A histidine on an exposed strand, beside a helix bearing both acidic and basic side chains, marks this site on an antibiotic biosynthesis monooxygenase from Rhodobacterales. The binder is a nanobody, numbered sequentially along its chain.

Target: MQLLCRHDLTDFDAWKAAFDQAAEERRNAGLTVLQAWREADRETRIFVLYEVNVRDKAETYLATEARLMAGRAGVTDSSHHFLQTL

Starting nanobody: QVQLVESGGGLVQAGGSLRLSCAASGFTISNGVMRWYRQAPGKEREWVAAISSSGGSTYYADSVKGRFTISRDNAKNTVYLQMNSLKPEDTAVYYCNVVRFRGGEPDDEYWGQGTQVTVSA

Predicted complex (target, then binder):
């Protein structure tokens, strides 16, 4: 199972610093970063794809630690998509 | 319709205990992450506790860790917050919340109306 997240940012460097600081919390949630992108025509929008070990833990992380990080990092909007292989 | 109704608030002396309840309707509590927030007068709403959708994991803000316990009763579709060793700084309106990650924009999020907790010195 994968998780695709979109984040709209005010400041990429602030987001990157906060994201890197949360690496242990992500590992504890069973999330492994597979890829990260910037939208080609919108420099303030990024996507991160994760492998999900345990969806329950990932959802709880998204509802707790990730929301605190996003507030500090100037994330203005997000989407979260749990994905199954076709 | 999703509805969350908090109860169990009141006045208690410092060092005392209260148990808050959050009765859910319009969804099954195992289908979302249930959370408790609080808001003291003149302060921003802050996160207090969360319970995973499976109920297998619980999480707490540092300010309440070791004193507060989140739990649930699936048969009653109800989430609880057991608050022990209460301090005057725990005085706030306590809110129950659910969030579900269903691919919506925004995510599915619902709030209760809140219940007042007052801790006297």
């Amino acid at each position: 199972m994968q998780l695709l997240c979109r984040h709209d940012l005010t400041d990429f460097d602030a987001w990157k610093a906060a994201f890197d600081q949360a690496a242990e919390e992500r590992r504890n949630a069973g999330l492994t970063v597979l890829q990260a992108w910037r939208e080609a025509d919108r420099e303030t929008r990024i996507f991160v794809l994760y492998e999900v070990n345990v969806r329950d833990k990932a959802e709880t992380y998204l509802a707790t630690e990730a929301r605190l990080m996003a507030g500090r990092a100037g994330v203005t909007d997000s989407s979260h998509h749990f994905l199954q292989t076709l | 319709q999703v509805q969350l109704v908090e109860s169990g608030g009141g006045l208690v002396q410092a060092g005392g205990s209260l148990r808050l309840s959050c009765a859910a309707s319009g969804f099954t509590i195992s289908n979302g992450v249930m959370r408790w927030y609080r808001q003291a007068p003149g302060k921003e709403r802050e996160w207090v506790a969360a319970i995973s959708s499976s109920g297998g994991s619980t999480y707490y803000a540092d300010s309440v860790k070791g004193r507060f316990t989140i739990s649930r009763d699936n048969a009653k579709n109800t989430v609880y917050l057991q608050m022990n060793s209460l301090k005057p700084e725990d005085t706030a309106v306590y809110y129950c919340n659910v969030v579900r990650f269903r691919g919506g924009e925004p995510d599915d999020e619902y709030w209760g109306q809140g219940t007042q907790v007052t801790v006297s010195a």

Nothing here is measured: the structures are modelled, and each mutation's effect is inferred from how a prediction rates the interface.

That histidine is the target's His80. At the start, the binder's CDR3 reaches it with Phe101 and Asp107, while CDR2 serines hydrogen-bond to the target's Asp56. Each step modifies the incumbent, the best design so far.

## Across the loops

What does M34A/S54T/V99A/F101L do? It ranks far worse, with no reliable placement on the target. The binder's Phe101 and Val99 both lay against the target's Ala63, so shrinking them may leave a hollow, though the other mutations could share the blame.

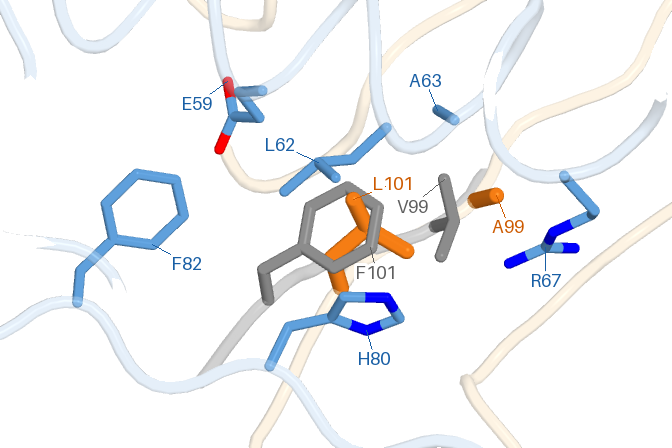
F101L and V99A near the target's Leu62, Ala63 and His80, with old side chains gray, new ones orange and target residues blue. Only one of the repeated predictions is pictured each time, with dashes for its possible hydrogen bonds; only those that persist from model to model count as bonds in the text.

## Serines and the CDR3 tip

How does S52D/S54T/G103S/E105G fare? Predicted affinity is far lower, and the model settles on no pose. An aspartate replaces the binder's Ser52, which bonded to the target's acidic Asp56, and Glu105's salt bridge to the target's Arg6 is removed. Either could be costly.

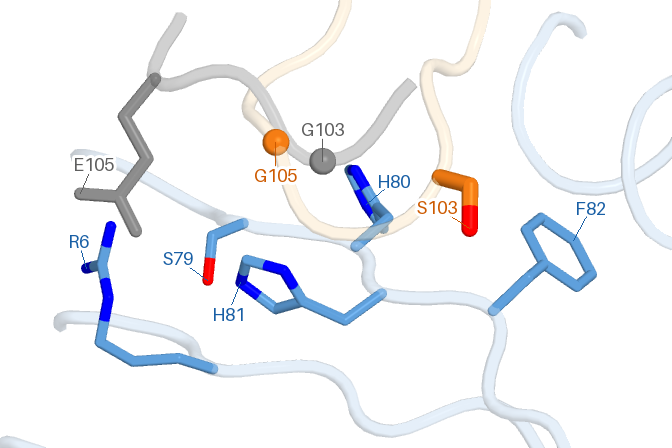
E105G and G103S, laid onto the earlier pose, near the target's Arg6, Ser79 and His80.

## Glutamate at 54

And S54E alone? It is predicted to impair binding severely. The binder's Ser54 hydrogen-bonded to the target's Asp56, and the variant has no dependable pose, plausibly because two carboxylates repel.

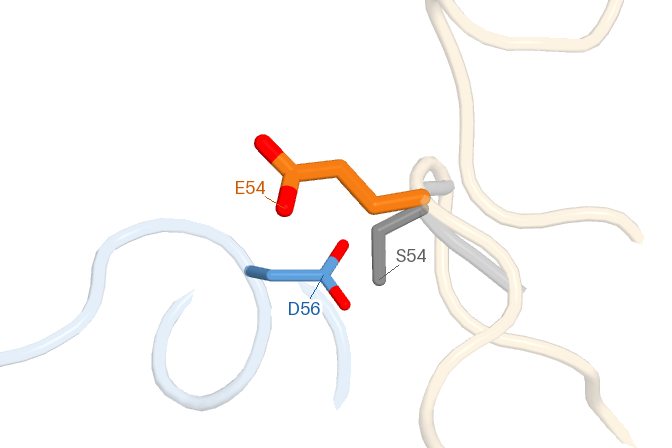
S54E beside the target's Asp56.

## Moving charges

What about R35I/S54D/Y59F/F101R? It ranks worse. The binder's Ile35 meets the target's Thr64 and Phe59 rests on Lys57 and Thr60, but Asp54 crowds Asp56 with like charge. Arg101 only grazes a patch the phenyl ring covered.

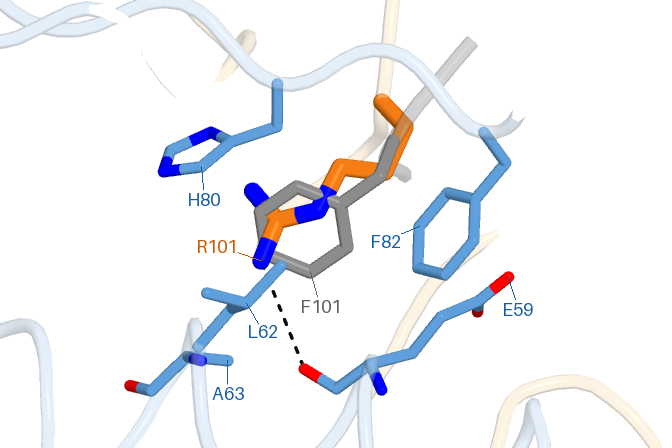
F101R among the target's Glu59, Leu62, Ala63, His80 and Phe82.

## Serine at 107

Can D107S stand in for the aspartate? It is expected to hurt badly, leaving the pose uncertain. The binder's Asp107 hydrogen-bonded to the target's His80, and a shorter, neutral serine may be unable to hold that link.

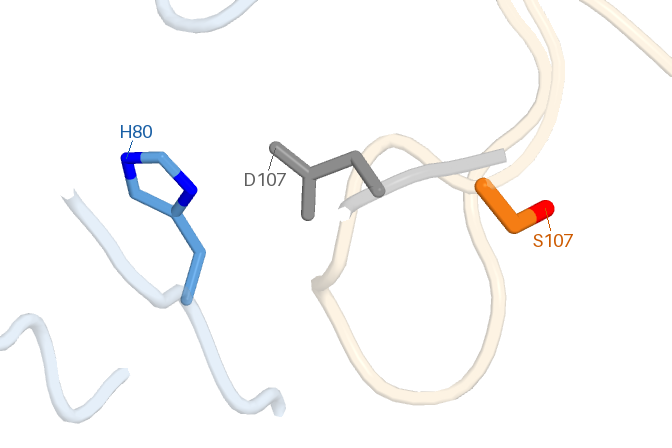
D107S next to the target's His80.

## Tryptophan at 99

Is there room for V99W? Predicted affinity falls steeply, and no convincing complex forms. The binder's Val99 sat against the target's Ala63, where an indole is probably too bulky.

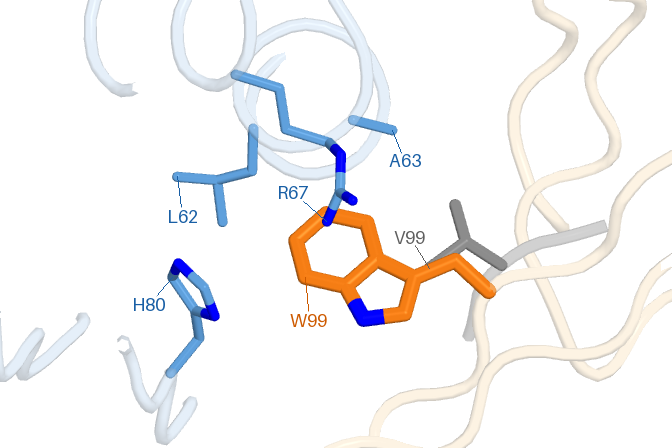
V99W near the target's Leu62, Ala63, Arg67 and His80.

## Glycine at 35

What happens with R35G? It ranks far better and becomes the incumbent. The binder's Arg35 bonded to the backbone of the target's Ala63, but also pressed its positive charge against Arg67. Glycine makes no lasting contact, yet the framework now engages: Tyr37 meets the target's Thr64 and Leu68, and Glu44 meets Arg72. Relief from repulsion and crowding seems to outweigh several lost hydrogen bonds.

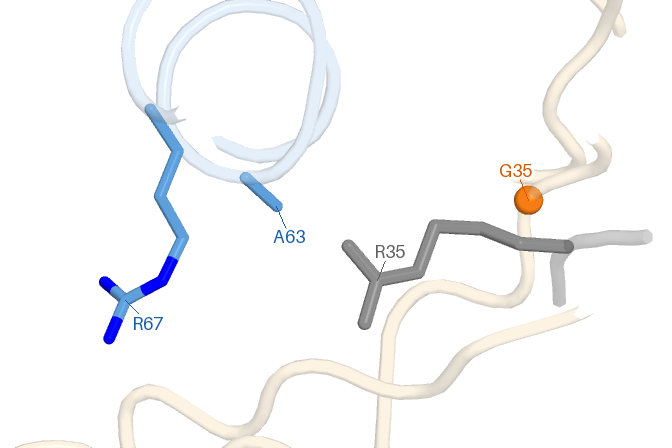
R35G opposite the target's Ala63 and Arg67.

## Along the helix

Where does V33I/A50L/Y59L/E109R lead? It ranks far worse, and the pose shifts. The binder's Leu50 reaches the target's Ala63, but Ile33 keeps only Glu59, Leu59 largely leaves the surface, and the new framework contacts vanish. Reversing the charge at 109 also breaks a salt bridge to the target's Arg67.

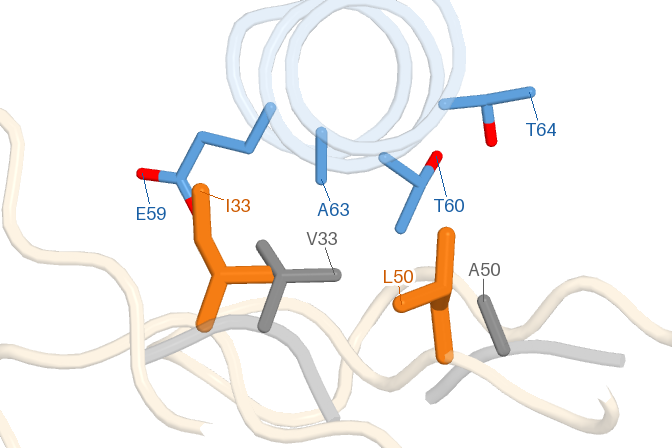
V33I and A50L near the target's Glu59, Thr60, Ala63 and Thr64.

## Leucine at 101

Does F101L matter by itself? It is predicted to impair binding greatly. The binder's Phe101 spanned the target's Glu59, Leu62, Ala63, His80 and Phe82, whereas leucine retains only Glu59. Being hydrophobic is apparently not enough to bridge helix and strand.

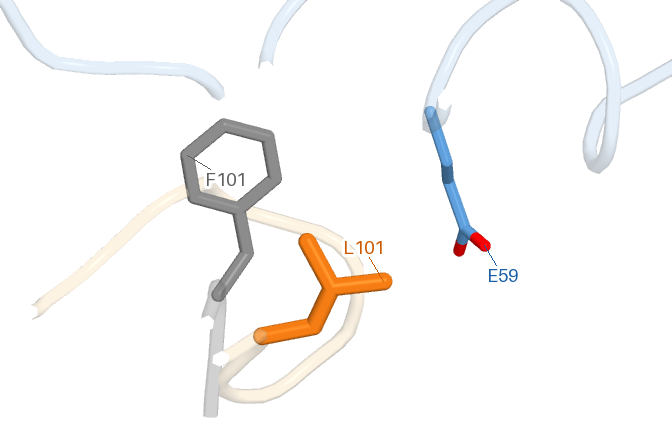
F101L by the target's Glu59, with the old binder laid onto the new pose.

## Proline and company

What follows from S52D/V99L/F101P/E105K? Predicted affinity is much lower, with no trustworthy pose. Proline removes the binder's bridging ring, Leu99 enlarges a side chain that met the target's Ala63 and Arg67, and Asp52 brings an acid toward Asp56. Their shares cannot be separated.

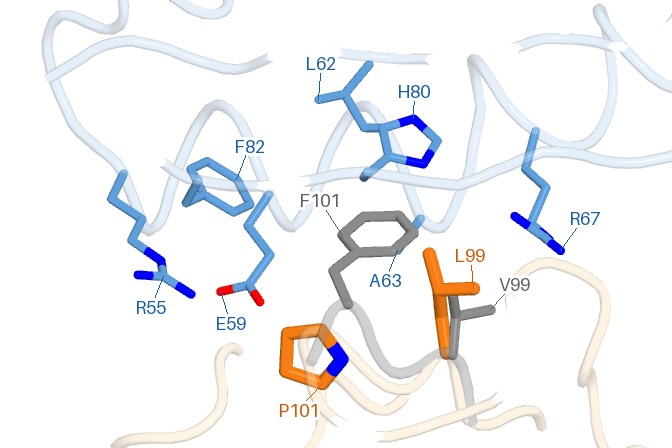
F101P and V99L, laid onto the earlier pose, near the target's Leu62, Ala63, Arg67 and His80.

## Asparagines and an alanine

How does S52N/S54N/G103N/P106A compare? It is predicted to improve binding, and all four mutations carry forward. The binder's Ser52 already bonded to the target's Asp56; Asn52 adds bonds to that residue's backbone and to Thr60, as suits an amide that both donates and accepts. Asn103 pairs backbone to backbone with the target's His80, while Asn54 loses contact and Ala106 barely reaches the strand. No one mutation can claim the gain.

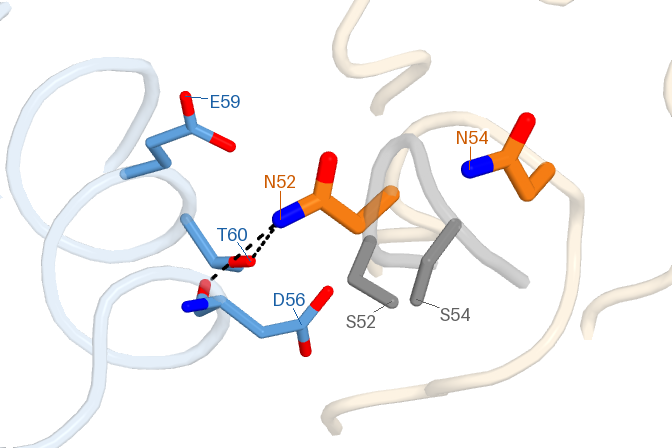
S52N and S54N near the target's Asp56, Glu59 and Thr60.

## Rings and an acid

What of V33D/A50W/N52H/N103S? It is expected to hurt greatly, and the model cannot place it with confidence. The binder's Val33 lay on the target's Thr60 and Ala63, a poor spot for charge. Trp50 may crowd the helix, and His52 may not reproduce asparagine's bonds.

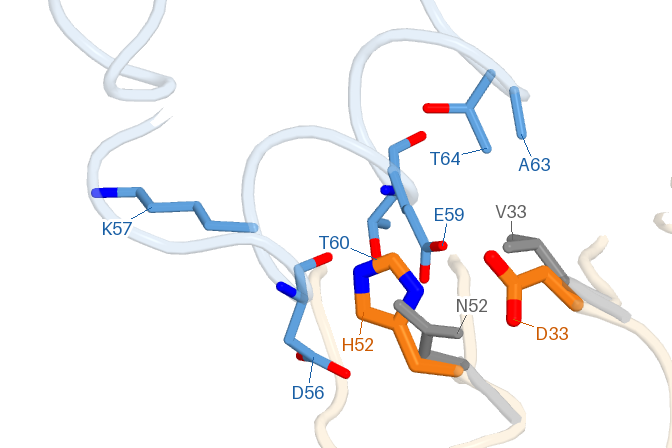
N52H and V33D, laid onto the earlier pose, near the target's Asp56, Thr60 and Ala63.

## Tyrosine at 106

Does A106Y find anything to hold? It ranks worse. Like alanine, the binder's Tyr106 only skims the target's Arg6 and Asp77 to Ser79. Nearby, Gly104 loses its backbone bonds to the target's Ser79 and His80, suggesting an unhelpful loop rearrangement despite new bonds elsewhere.

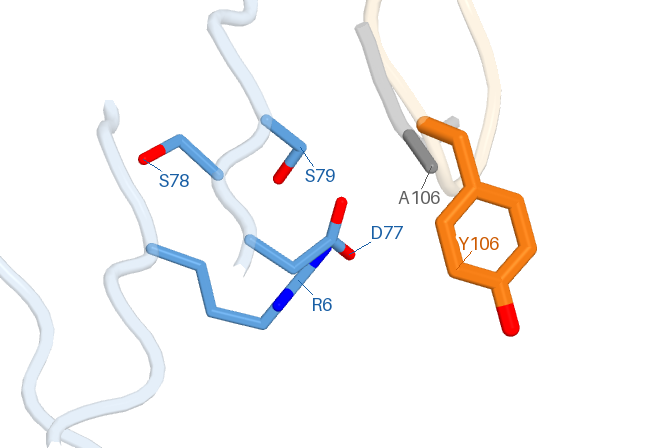
A106Y near the target's Arg6, Asp77, Ser78 and Ser79.

## Aspartate at 109

Is E109D an even exchange? Predicted affinity is lower. The binder's shorter acid keeps both the packing and the salt bridge with the target's Arg67. Some bonds along the strand change, but the contacts offer no clear explanation.

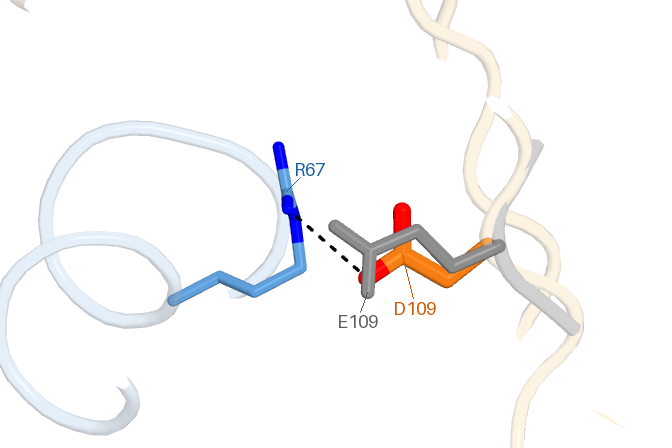
E109D beside the target's Arg67.

## Redistributing bulk

What does S57G/Y59D/F101W/G104L bring? It ranks much worse. The binder's Trp101 keeps the ring's contacts and adds a bond to the target's Glu59, so the cause may lie elsewhere. Gly57 and Asp59 give up bonds to the target's Asp56, and Leu104 loses the backbone links to Ser79 and His80.

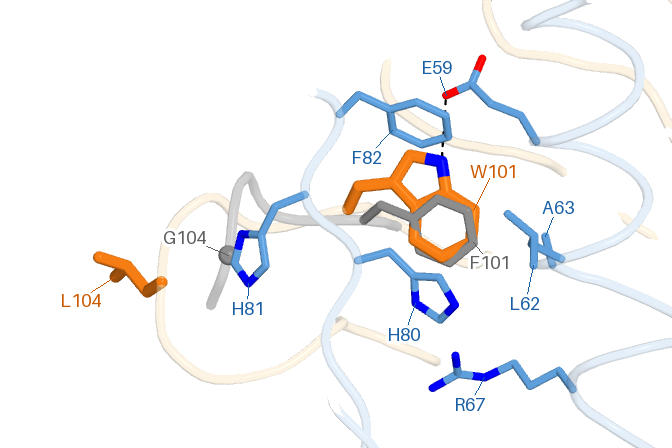
F101W and G104L near the target's Glu59, Leu62, His80 and His81.

## Asparagine at 104

And G104N on its own? It is expected to hurt. The binder's Gly104 made backbone bonds to the target's Ser79 and His80; asparagine bonds to His81 instead. As with leucine, a side chain here may hinder a backbone shape that glycine adopts easily.

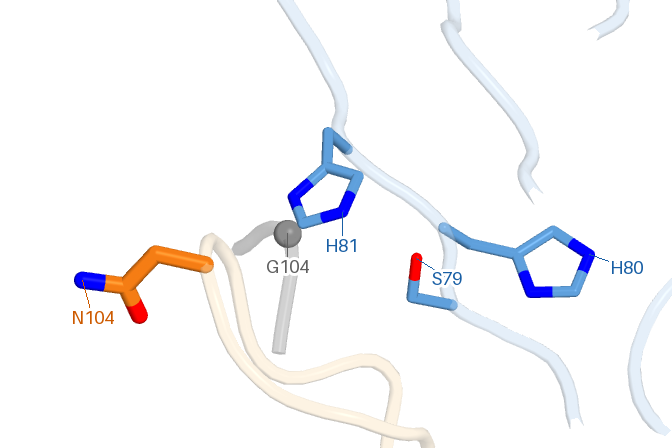
G104N along the target's Ser79, His80 and His81.

## Arginine at 101

What does F101R do in isolation? Predicted affinity drops sharply. The binder's arginine hydrogen-bonds to the target's His80 but abandons the packing on Glu59, Leu62 and Ala63. A flexible, charged chain seems a poor substitute for a flat ring.

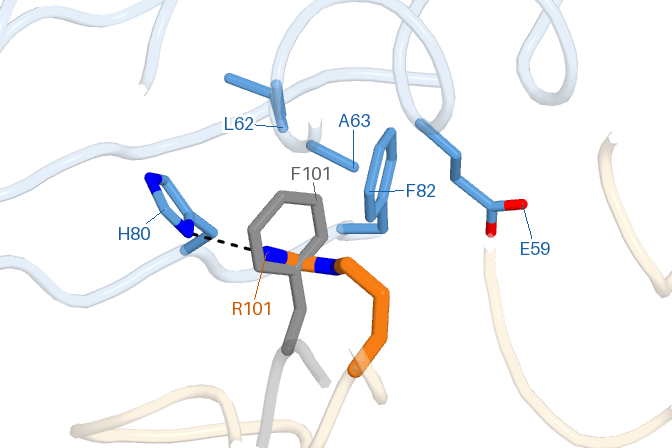
F101R among the target's Glu59, Leu62, Ala63, His80 and Phe82.

## Alanine at 99

How does V99A fare alone? It ranks far worse. The binder's Val99 packed against the target's Ala63 and Arg67, which alanine scarcely reaches, and Tyr37 loses its bond to Ala63. Together with the tryptophan result, this suggests a space closely fitted to valine.

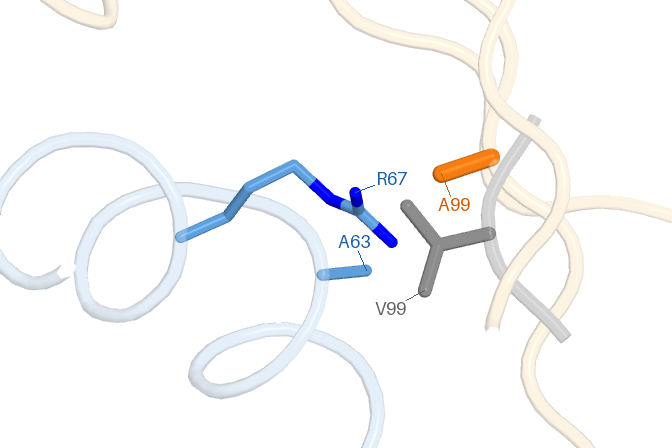
V99A facing the target's Ala63 and Arg67.

## What the target wants

The best design carries R35G/S52N/S54N/G103N/P106A and ranks far better than the start, with a confidently predicted interface.

Final nanobody: QVQLVESGGGLVQAGGSLRLSCAASGFTISNGVMGWYRQAPGKEREWVAAINSNGGSTYYADSVKGRFTISRDNAKNTVYLQMNSLKPEDTAVYYCNVVRFRNGEADDEYWGQGTQVTVSA

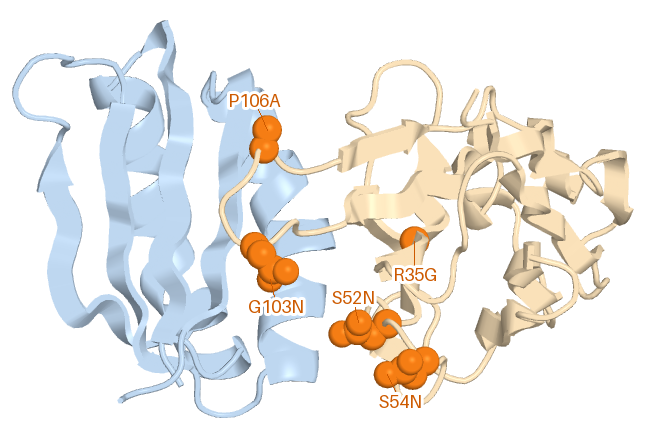
The final complex, with the target pale blue, the binder pale orange and side chains that differ from the start as orange spheres.

The predictions favor a compact hydrophobic center: the binder's Phe101 across the target's Leu62, Ala63 and His80, with Val99 and Val33 against the helix. They favor glycine over arginine at binder position 35, with framework Tyr37, Glu44 and Trp47 lying along the target from Ala63 to Arg72.

Around that center, the preferred design offers the target's Asp56 neutral hydrogen-bond donors through Asn52, Ser57 and Tyr59. Its Asn103 and Gly104 pair with the target strand through their backbones, while Asp107 and Glu109 meet the target's Arg67 with negative charge, and Asp107 also bonds to His80.

The predictions argue against acids near the target's Asp56 and positive charge near its Arg67. On the binder, they disfavor leucine or arginine at 101, much larger or smaller residues at 99, a side chain at 104, tyrosine at 106, and shortening the acids at 107 and 109.